Designing a nanobody against DndE

How does a binder cover a mostly helical surface where aromatic and aliphatic side chains lie among lysines, serines and exposed backbone? It has to shield the greasy parts from water without leaving polar groups stranded. That is the problem posed by this site on the DNA sulfur modification protein DndE, from Alteromonadales.

The target sequence is: MLPNSFSLNKTTEDRLKLLKLRTGVAPNVSARLAFFKSIHSGFKATNWGDYVIDGGLRLDKLTWLGSNQLVIETVLKSYYPRIESVTEMQRVWAMHVEHGSASFHNRYDLGDFVSEILK

The starting nanobody (VHH) is: QVKLEESGGGLVQAGGSLRLSCAASGRTDSIILVGWFRQTPGKERELVAAIVWKTGATHYADSVKGRFTISRDNAKSTVYLQMNSLKPEDTAVYYCAAFLLSSLKLYWGPGTQVTVSS

Predicted complex (target, then binder):
């Protein structure tokens, strides 16, 4: 499934770090919200073979997924039933985080961010 | 947030079929995933089948693949579990659960008993 520790691409990592400066929300929390926002929209990743994981923030699976590990891994297995590689699974997870966080704005305060996620 | 009501459980002979229904009301626009879980006395709940709400993508436990089918009604907030070729080992309380974007939590129905006699 997902590996024991993993990272995002650099662009997404930087986006979430900037969001933390404005909102106080840690990247592992905002990544989880971005992931589910992406799933809720119906997005499916393609061409993950070329996707590069180049972020420097490497966290344990439990830290990234929190109490939502069962749901996250079930969704990934449902969407990508032919992925057997932990490396490829990490890529599609990161692509969902990138997709879902694309609308996150570094000017949000916490209240604005919470309202945006609940839309 | 969301209210779930299961129906369709009951007693059936081995080899028979049942169809469970799960009707969702409330914040159904926030549903990401609906799953069926089952629990036997003394054991933890186990995931049986799941369907991703937006896309219809499905997942099944190995023990039910080829026998059970999860589906949804596109016009209604209702999910079904068609259970064929039932075995005594399938005897359990079956729970519907929905995972919502608005809370990042699973919401559970009250459960329905399925009993498969040999």
């Amino acid at each position: 499934m997902l590996p024991n520790s993993f990272s995002l691409n650099k662009t997404t990592e930087d986006r979430l770090k900037l969001l933390k400066l404005r909102t106080g929300v840690a990247p592992n929390v905002s990544a989880r919200l971005a992931f589910f926002k992406s799933i809720h929209s119906g997005f499916k990743a393609t061409n993950w073979g070329d996707y590069v994981i180049d972020g420097g923030l490497r966290l344990d699976k439990l830290t990234w997924l929190g109490s939502n590990q069962l749901v996250i891994e079930t969704v990934l297995k449902s969407y990508y039933p032919r992925i057997e590689s932990v490396t490829e699974m990490q890529r599609v997870w990161a692509m969902h985080v990138e997709h879902g966080s694309a609308s996150f704005h570094n000017r949000y305060d916490l209240g604005d961010f919470v309202s945006e996620i609940l839309k | 947030q969301v209210k779930l009501e299961e129906s369709g459980g009951g007693l059936v002979q081995a080899g028979g079929s049942l169809r469970l229904s799960c009707a969702a009301s409330g914040r159904t626009d926030s549903i990401i995933l609906v799953g069926w879980f089952r629990q036997t006395p003394g054991k933890e709940r186990e995931l049986v089948a799941a369907i991703v709400w937006k896309t219809g993508a499905t997942h099944y436990a190995d023990s039910v693949k080829g026998r059970f089918t999860i589906s949804r009604d596109n016009a209604k907030s209702t999910v079904y579990l068609q259970m064929n070729s039932l075995k005594p080992e399938d005897t359990a309380v079956y729970y519907c659960a929905a995972f919502l974007l608005s809370s990042l939590k699973l919401y559970w129905g009250p459960g329905t008993q399925v009993t498969v006699s040999s």

Residues are numbered sequentially along each chain, not by an antibody scheme. All structures and binding effects here come from computation, and none has been measured. Each mutant is made from the running best, initially the starting nanobody, and compared with it.

The binder's S30, in CDR1, only grazes target H40. Is S30Y expected to raise or lower affinity? Neither, by prediction, so serine stays. The tyrosine forms a hydrogen bond to the backbone of target L118, but that may only repay the cost of displacing water.

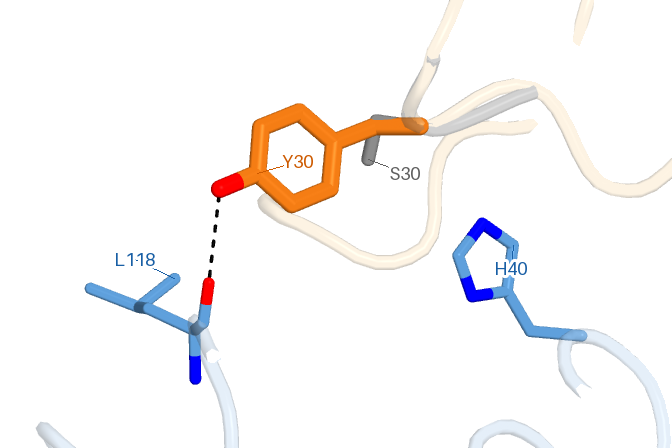
S30Y beside target H40 and L118, with the old side chain gray, the new one orange and target residues blue. In every panel, a dashed line is a polar contact in that particular model; some don't hold up in repeat predictions, and the text doesn't count them.

In CDR3, L101 rests against target F36 and H40. Is L101Y beneficial, detrimental or neutral? It is predicted to be detrimental. The tyrosine keeps target F36 but trades H40 for K37 and I117, which suggests that the longer, flatter side chain sits less comfortably than leucine.

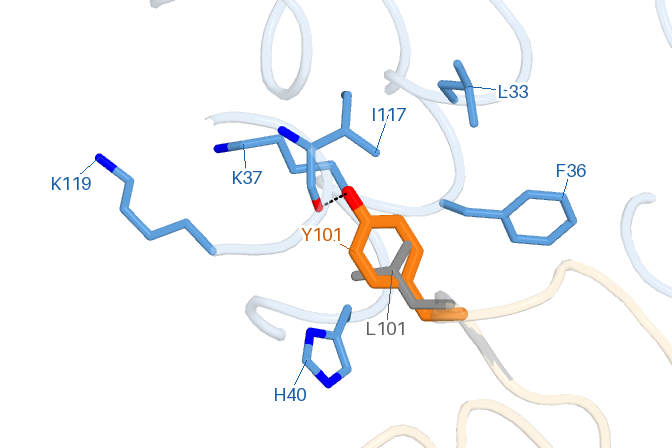
L101Y among target L33, F36, K37, H40, I117 and K119.

F99, also in CDR3, nestles against target F36, N68 and V71. Does F99W reduce binding? Yes, the predicted loss is large. The mutant cannot be placed reliably on the target, perhaps because a space suited to phenylalanine cannot take the larger indole.

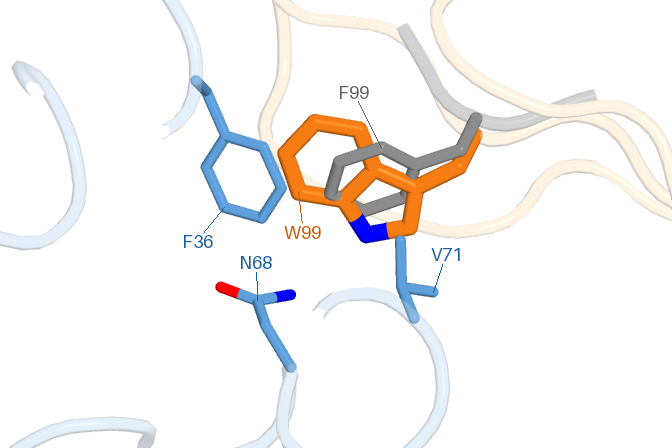
F99W with target F36, N68 and V71.

The CDR2 residue V52 touches target Y79. Does V52L help, hurt or make no difference? It hurts modelled binding. Leucine reaches target V75 and S78 as well as Y79, so the contacts alone do not explain the decline, though crowding is possible.

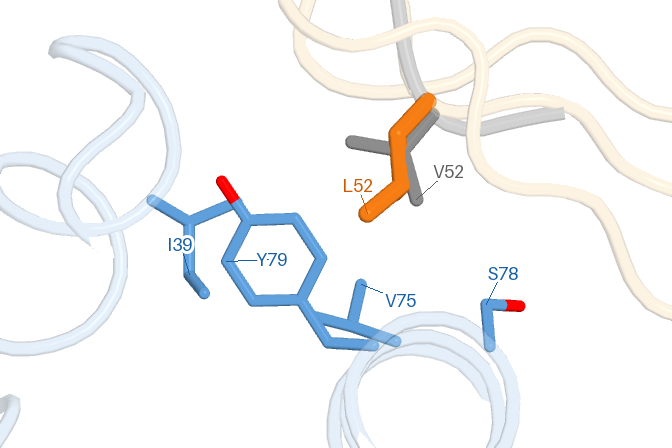
V52L near target I39, V75, S78 and Y79.

I32, in CDR1, lies against target F36, I39 and H40. Does I32Y bind better or worse than the running best? Far worse, as computed. No dependable binding arrangement emerges, and a plausible reading is that a long ring with a polar tip fits poorly where a compact hydrocarbon sat.

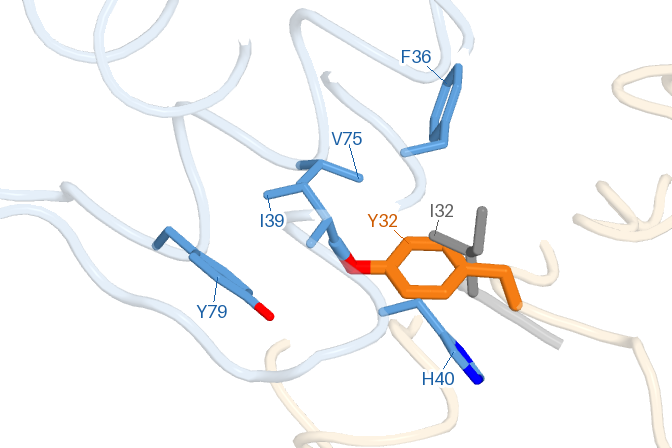
I32Y with target F36, I39, H40, V75 and Y79.

In CDR2, H59 contacts target T74 and K77. Should we expect H59Q to improve the binder? Yes, improvement is expected, and this mutant becomes the running best. Glutamine touches the same residues, leaving the gain unexplained by contacts. Its flexible, neutral side chain may settle more easily beside the threonine and lysine.

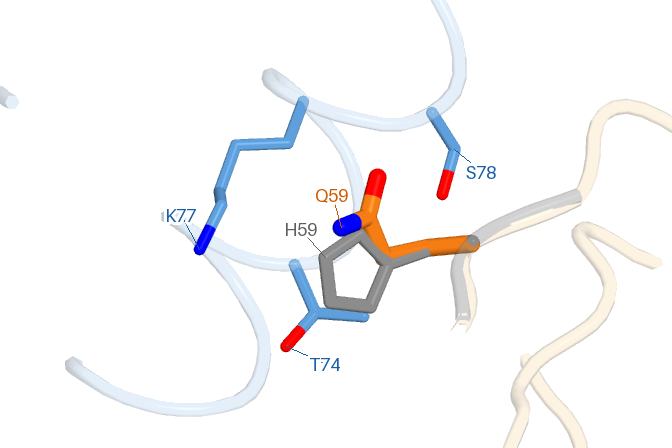
H59Q beside target T74, K77 and S78.

S103, in CDR3, makes no lasting contact with the target. Is S103D expected to enhance or reduce affinity? It is expected to reduce it. Aspartate finds no stable partner either, so the cause is unclear, although the added charge might disturb the loop.

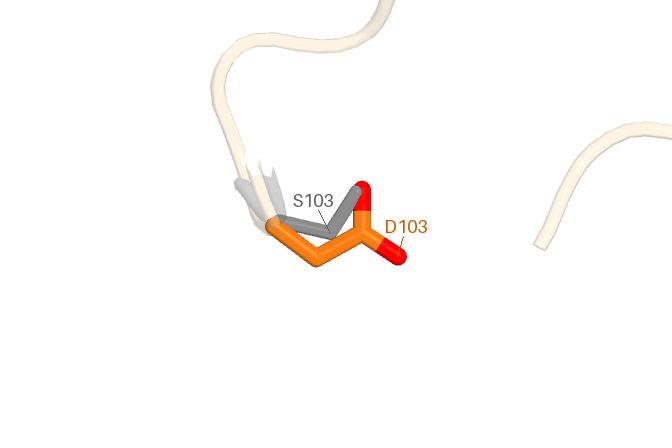
S103D, with no target residue close enough to draw.

The binder's F99 still meets target F36, N68 and V71. Which label fits F99L: beneficial, detrimental or neutral? Strongly detrimental, in the prediction, with no trustworthy bound structure. Leucine is hydrophobic too, so this result and the tryptophan one suggest that the size and shape of the phenyl ring matter.

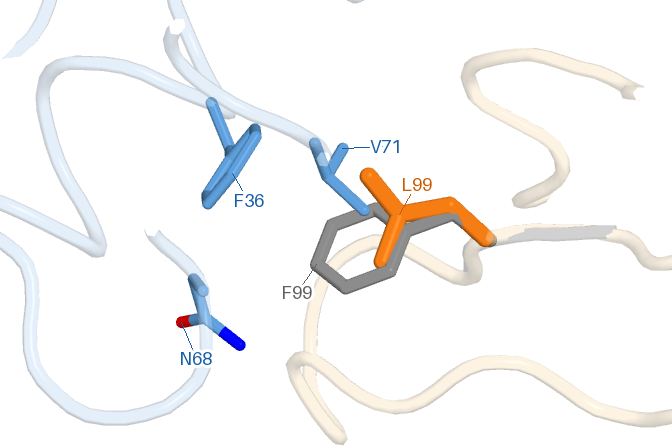
F99L laid onto the earlier design's pose, with target F36, N68 and V71.

L104, in CDR3, leans on target F36, and its backbone forms a hydrogen bond to target N68. Does L104T weaken binding? Yes, it is predicted to weaken it greatly, and the nanobody's placement becomes uncertain. Shorter, more polar threonine probably covers the aromatic ring poorly and may shift the backbone as well.

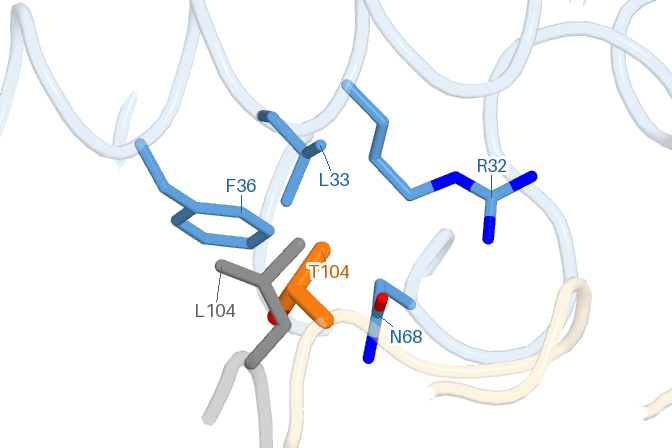
L104T near target R32, L33, F36 and N68.

The CDR2 residue K54 runs along target S41 and G42. Does K54Y help, hurt or leave things unchanged? It hurts predicted binding badly, leaving no well-defined complex. A rigid ring may be unable to follow the target where its helix turns into a loop.

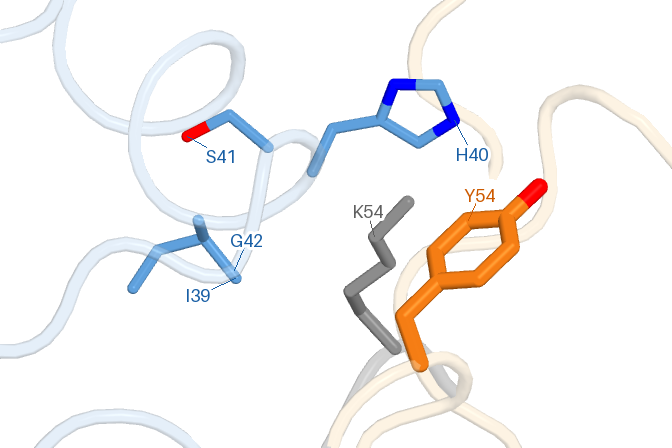
K54Y with target I39, H40, S41 and G42.

A57, also in CDR2, sits against target S78 and Y79. Is A57Q better or worse than the running best? Modelled binding is worse. Glutamine keeps those neighbors, but binder V52 loses touch with target V75, and binder L101 with target K37. The added bulk may nudge the nanobody out of position.

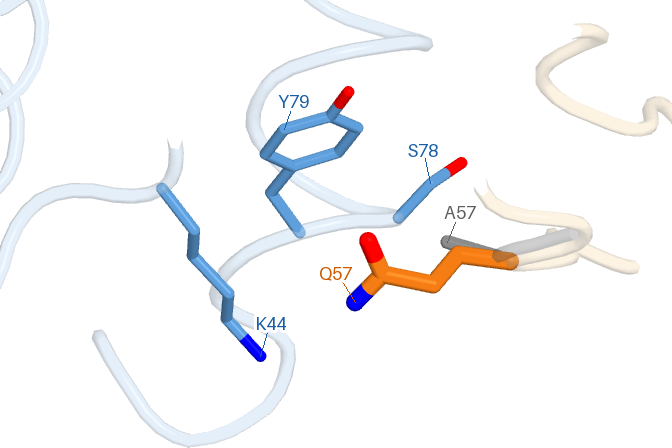
A57Q beside target K44, S78 and Y79.

With binder K54 lying on target S41 and G42, should we expect K54S to bring an improvement? No, a decline is expected. Serine makes hydrogen bonds to target Y79 and the backbone of target I39, while the binder's framework residue L47 parts from target T74. The new bonds apparently cannot replace lysine's reach or charge.

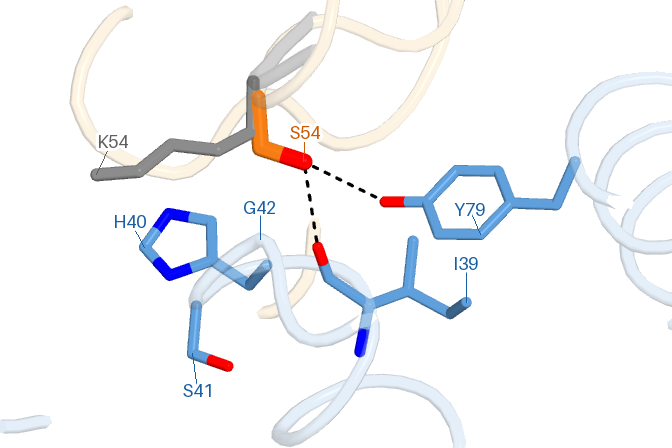
K54S among target I39, H40, S41, G42 and Y79.

Is K54H, which replaces the same lysine beside target S41 and G42, expected to strengthen or weaken affinity? It is expected to weaken it sharply. No reliable picture of the complex results. Histidine is shorter, stiffer and mostly uncharged, and any of these differences could be responsible.

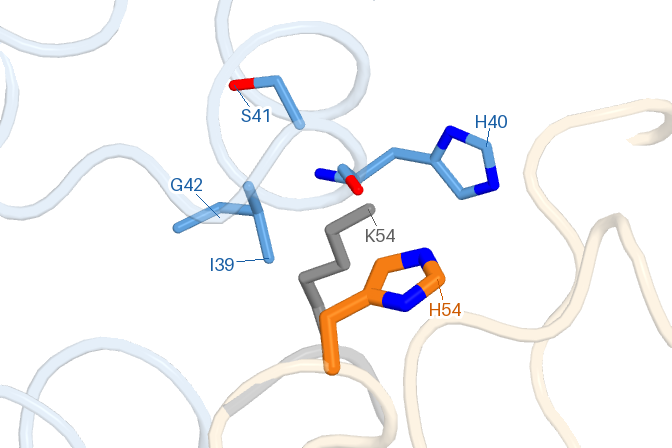
K54H near target I39, H40, S41 and G42.

T55, in CDR2, touches target G42 and Y79. Would T55L count as beneficial, detrimental or neutral? It is predicted to be highly beneficial, and it joins H59Q in the running best. Leucine keeps these contacts and adds target K44, although binder L101 loses target K37. The gain probably comes from laying hydrocarbon against the tyrosine ring and the nonpolar stem of K44.

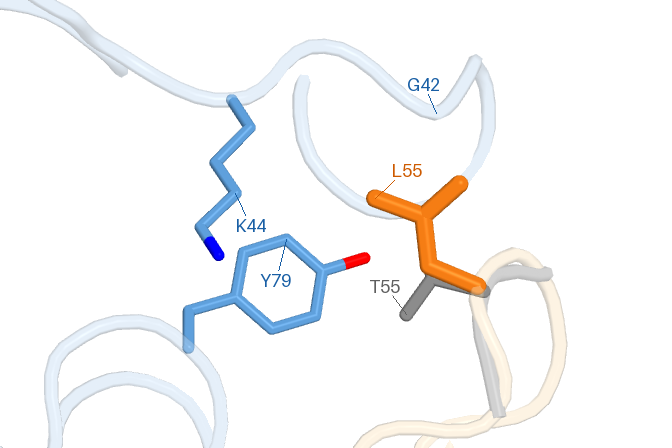
T55L with target G42, K44 and Y79.

In this new background, binder F99 again contacts target F36, N68 and V71. Does F99L reduce binding here? Yes, computed binding again falls steeply, and the mutant has no convincing placement. The gain in CDR2 seems unable to compensate for losing the ring in CDR3.

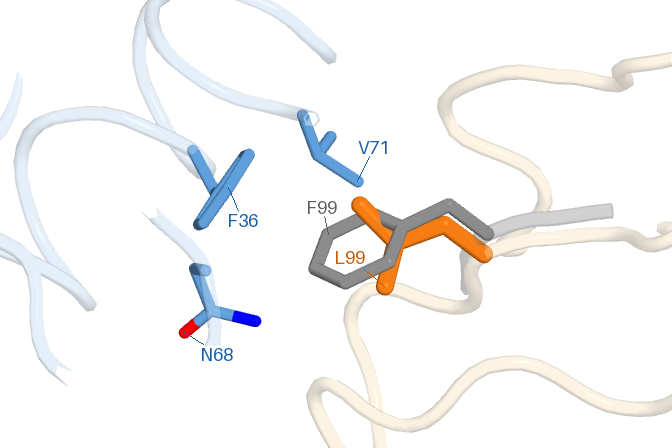
F99L beside target F36, N68 and V71.

The binder's L55 now covers target G42, K44 and Y79. Does L55Y help, hurt or do neither? It hurts a great deal, by prediction. Tyrosine retains target K44 and Y79 but loses G42, which both threonine and leucine touched. The ring may be too bulky to tuck against that loop.

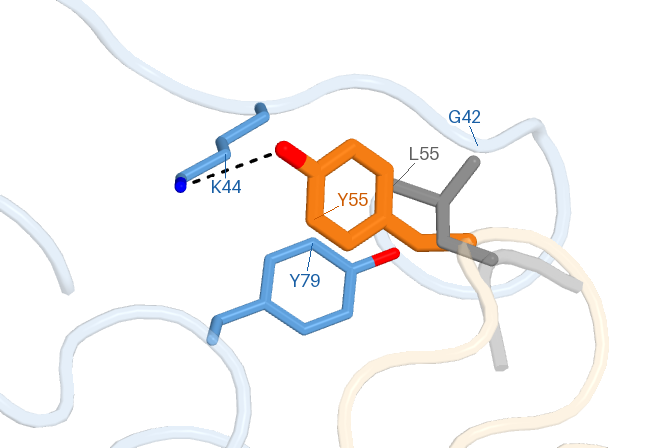
L55Y near target G42, K44 and Y79.

Binder K54 still rests on target S41 and G42. Does K54R leave binding better or worse than in the running best? Neither, as predicted binding is about equal, and lysine stays. Arginine keeps those contacts and adds hydrogen bonds to the backbone of target H40 and S41. Length, flexibility and positive charge, which it shares with lysine, seem to matter more than the extra bonds.

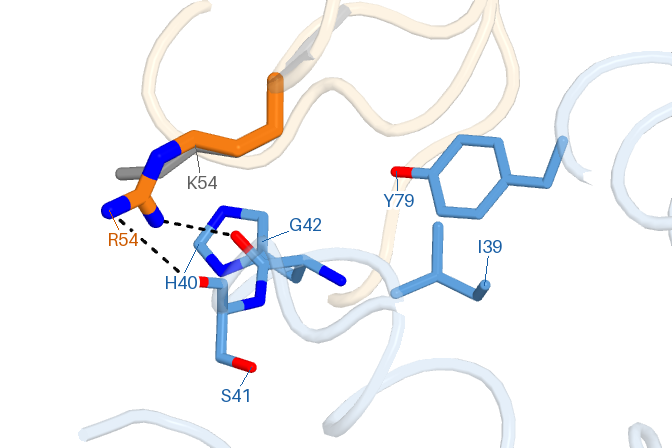
K54R among target I39, H40, S41, G42 and Y79.

Which design comes out best overall? It is H59Q+T55L, which has a confidently modelled interface and is predicted to bind far better than the starting nanobody.

Its sequence is: QVKLEESGGGLVQAGGSLRLSCAASGRTDSIILVGWFRQTPGKERELVAAIVWKLGATQYADSVKGRFTISRDNAKSTVYLQMNSLKPEDTAVYYCAAFLLSSLKLYWGPGTQVTVSS

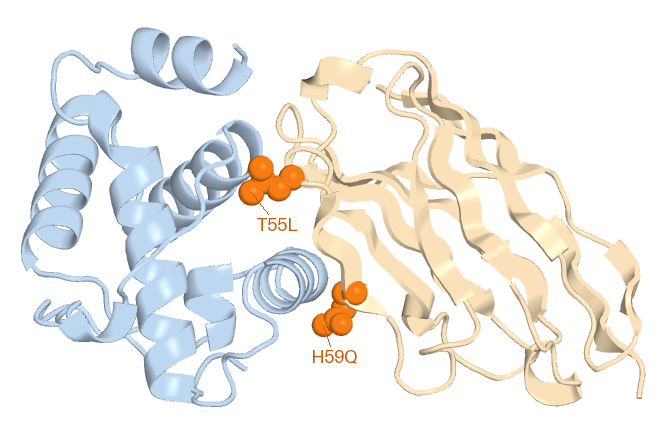
The whole final complex, with the target pale blue, the binder pale orange and the changed side chains L55 and Q59 as orange spheres.

What does this target want from a binder? The predictions favor closely fitted hydrophobic side chains around target F36: isoleucine at binder position 32, phenylalanine at 99, and leucine at 101 and 104. The backbones of binder D29 and L104 add hydrogen bonds to target H40 and N68, respectively. Binder L33, F37, L47 and L106 cover the target's L70, V71 and T74, though no mutation tests them.

In CDR2, the predictions favor small side chains at 52 and 57, valine and alanine, next to target Y79. They also favor leucine at 55 against target G42, K44 and Y79, glutamine at 59 beside target T74, K77 and S78, and a long, positively charged lysine or arginine at 54.

They disfavor tyrosine at binder positions 32, 55 and 101, a ring or serine at 54, extra bulk at 52 and 57, tryptophan or leucine at 99, aspartate at 103 and threonine at 104. On this surface, a side chain that matches the available space appears to do more for predicted binding than one that simply adds contacts or hydrogen bonds.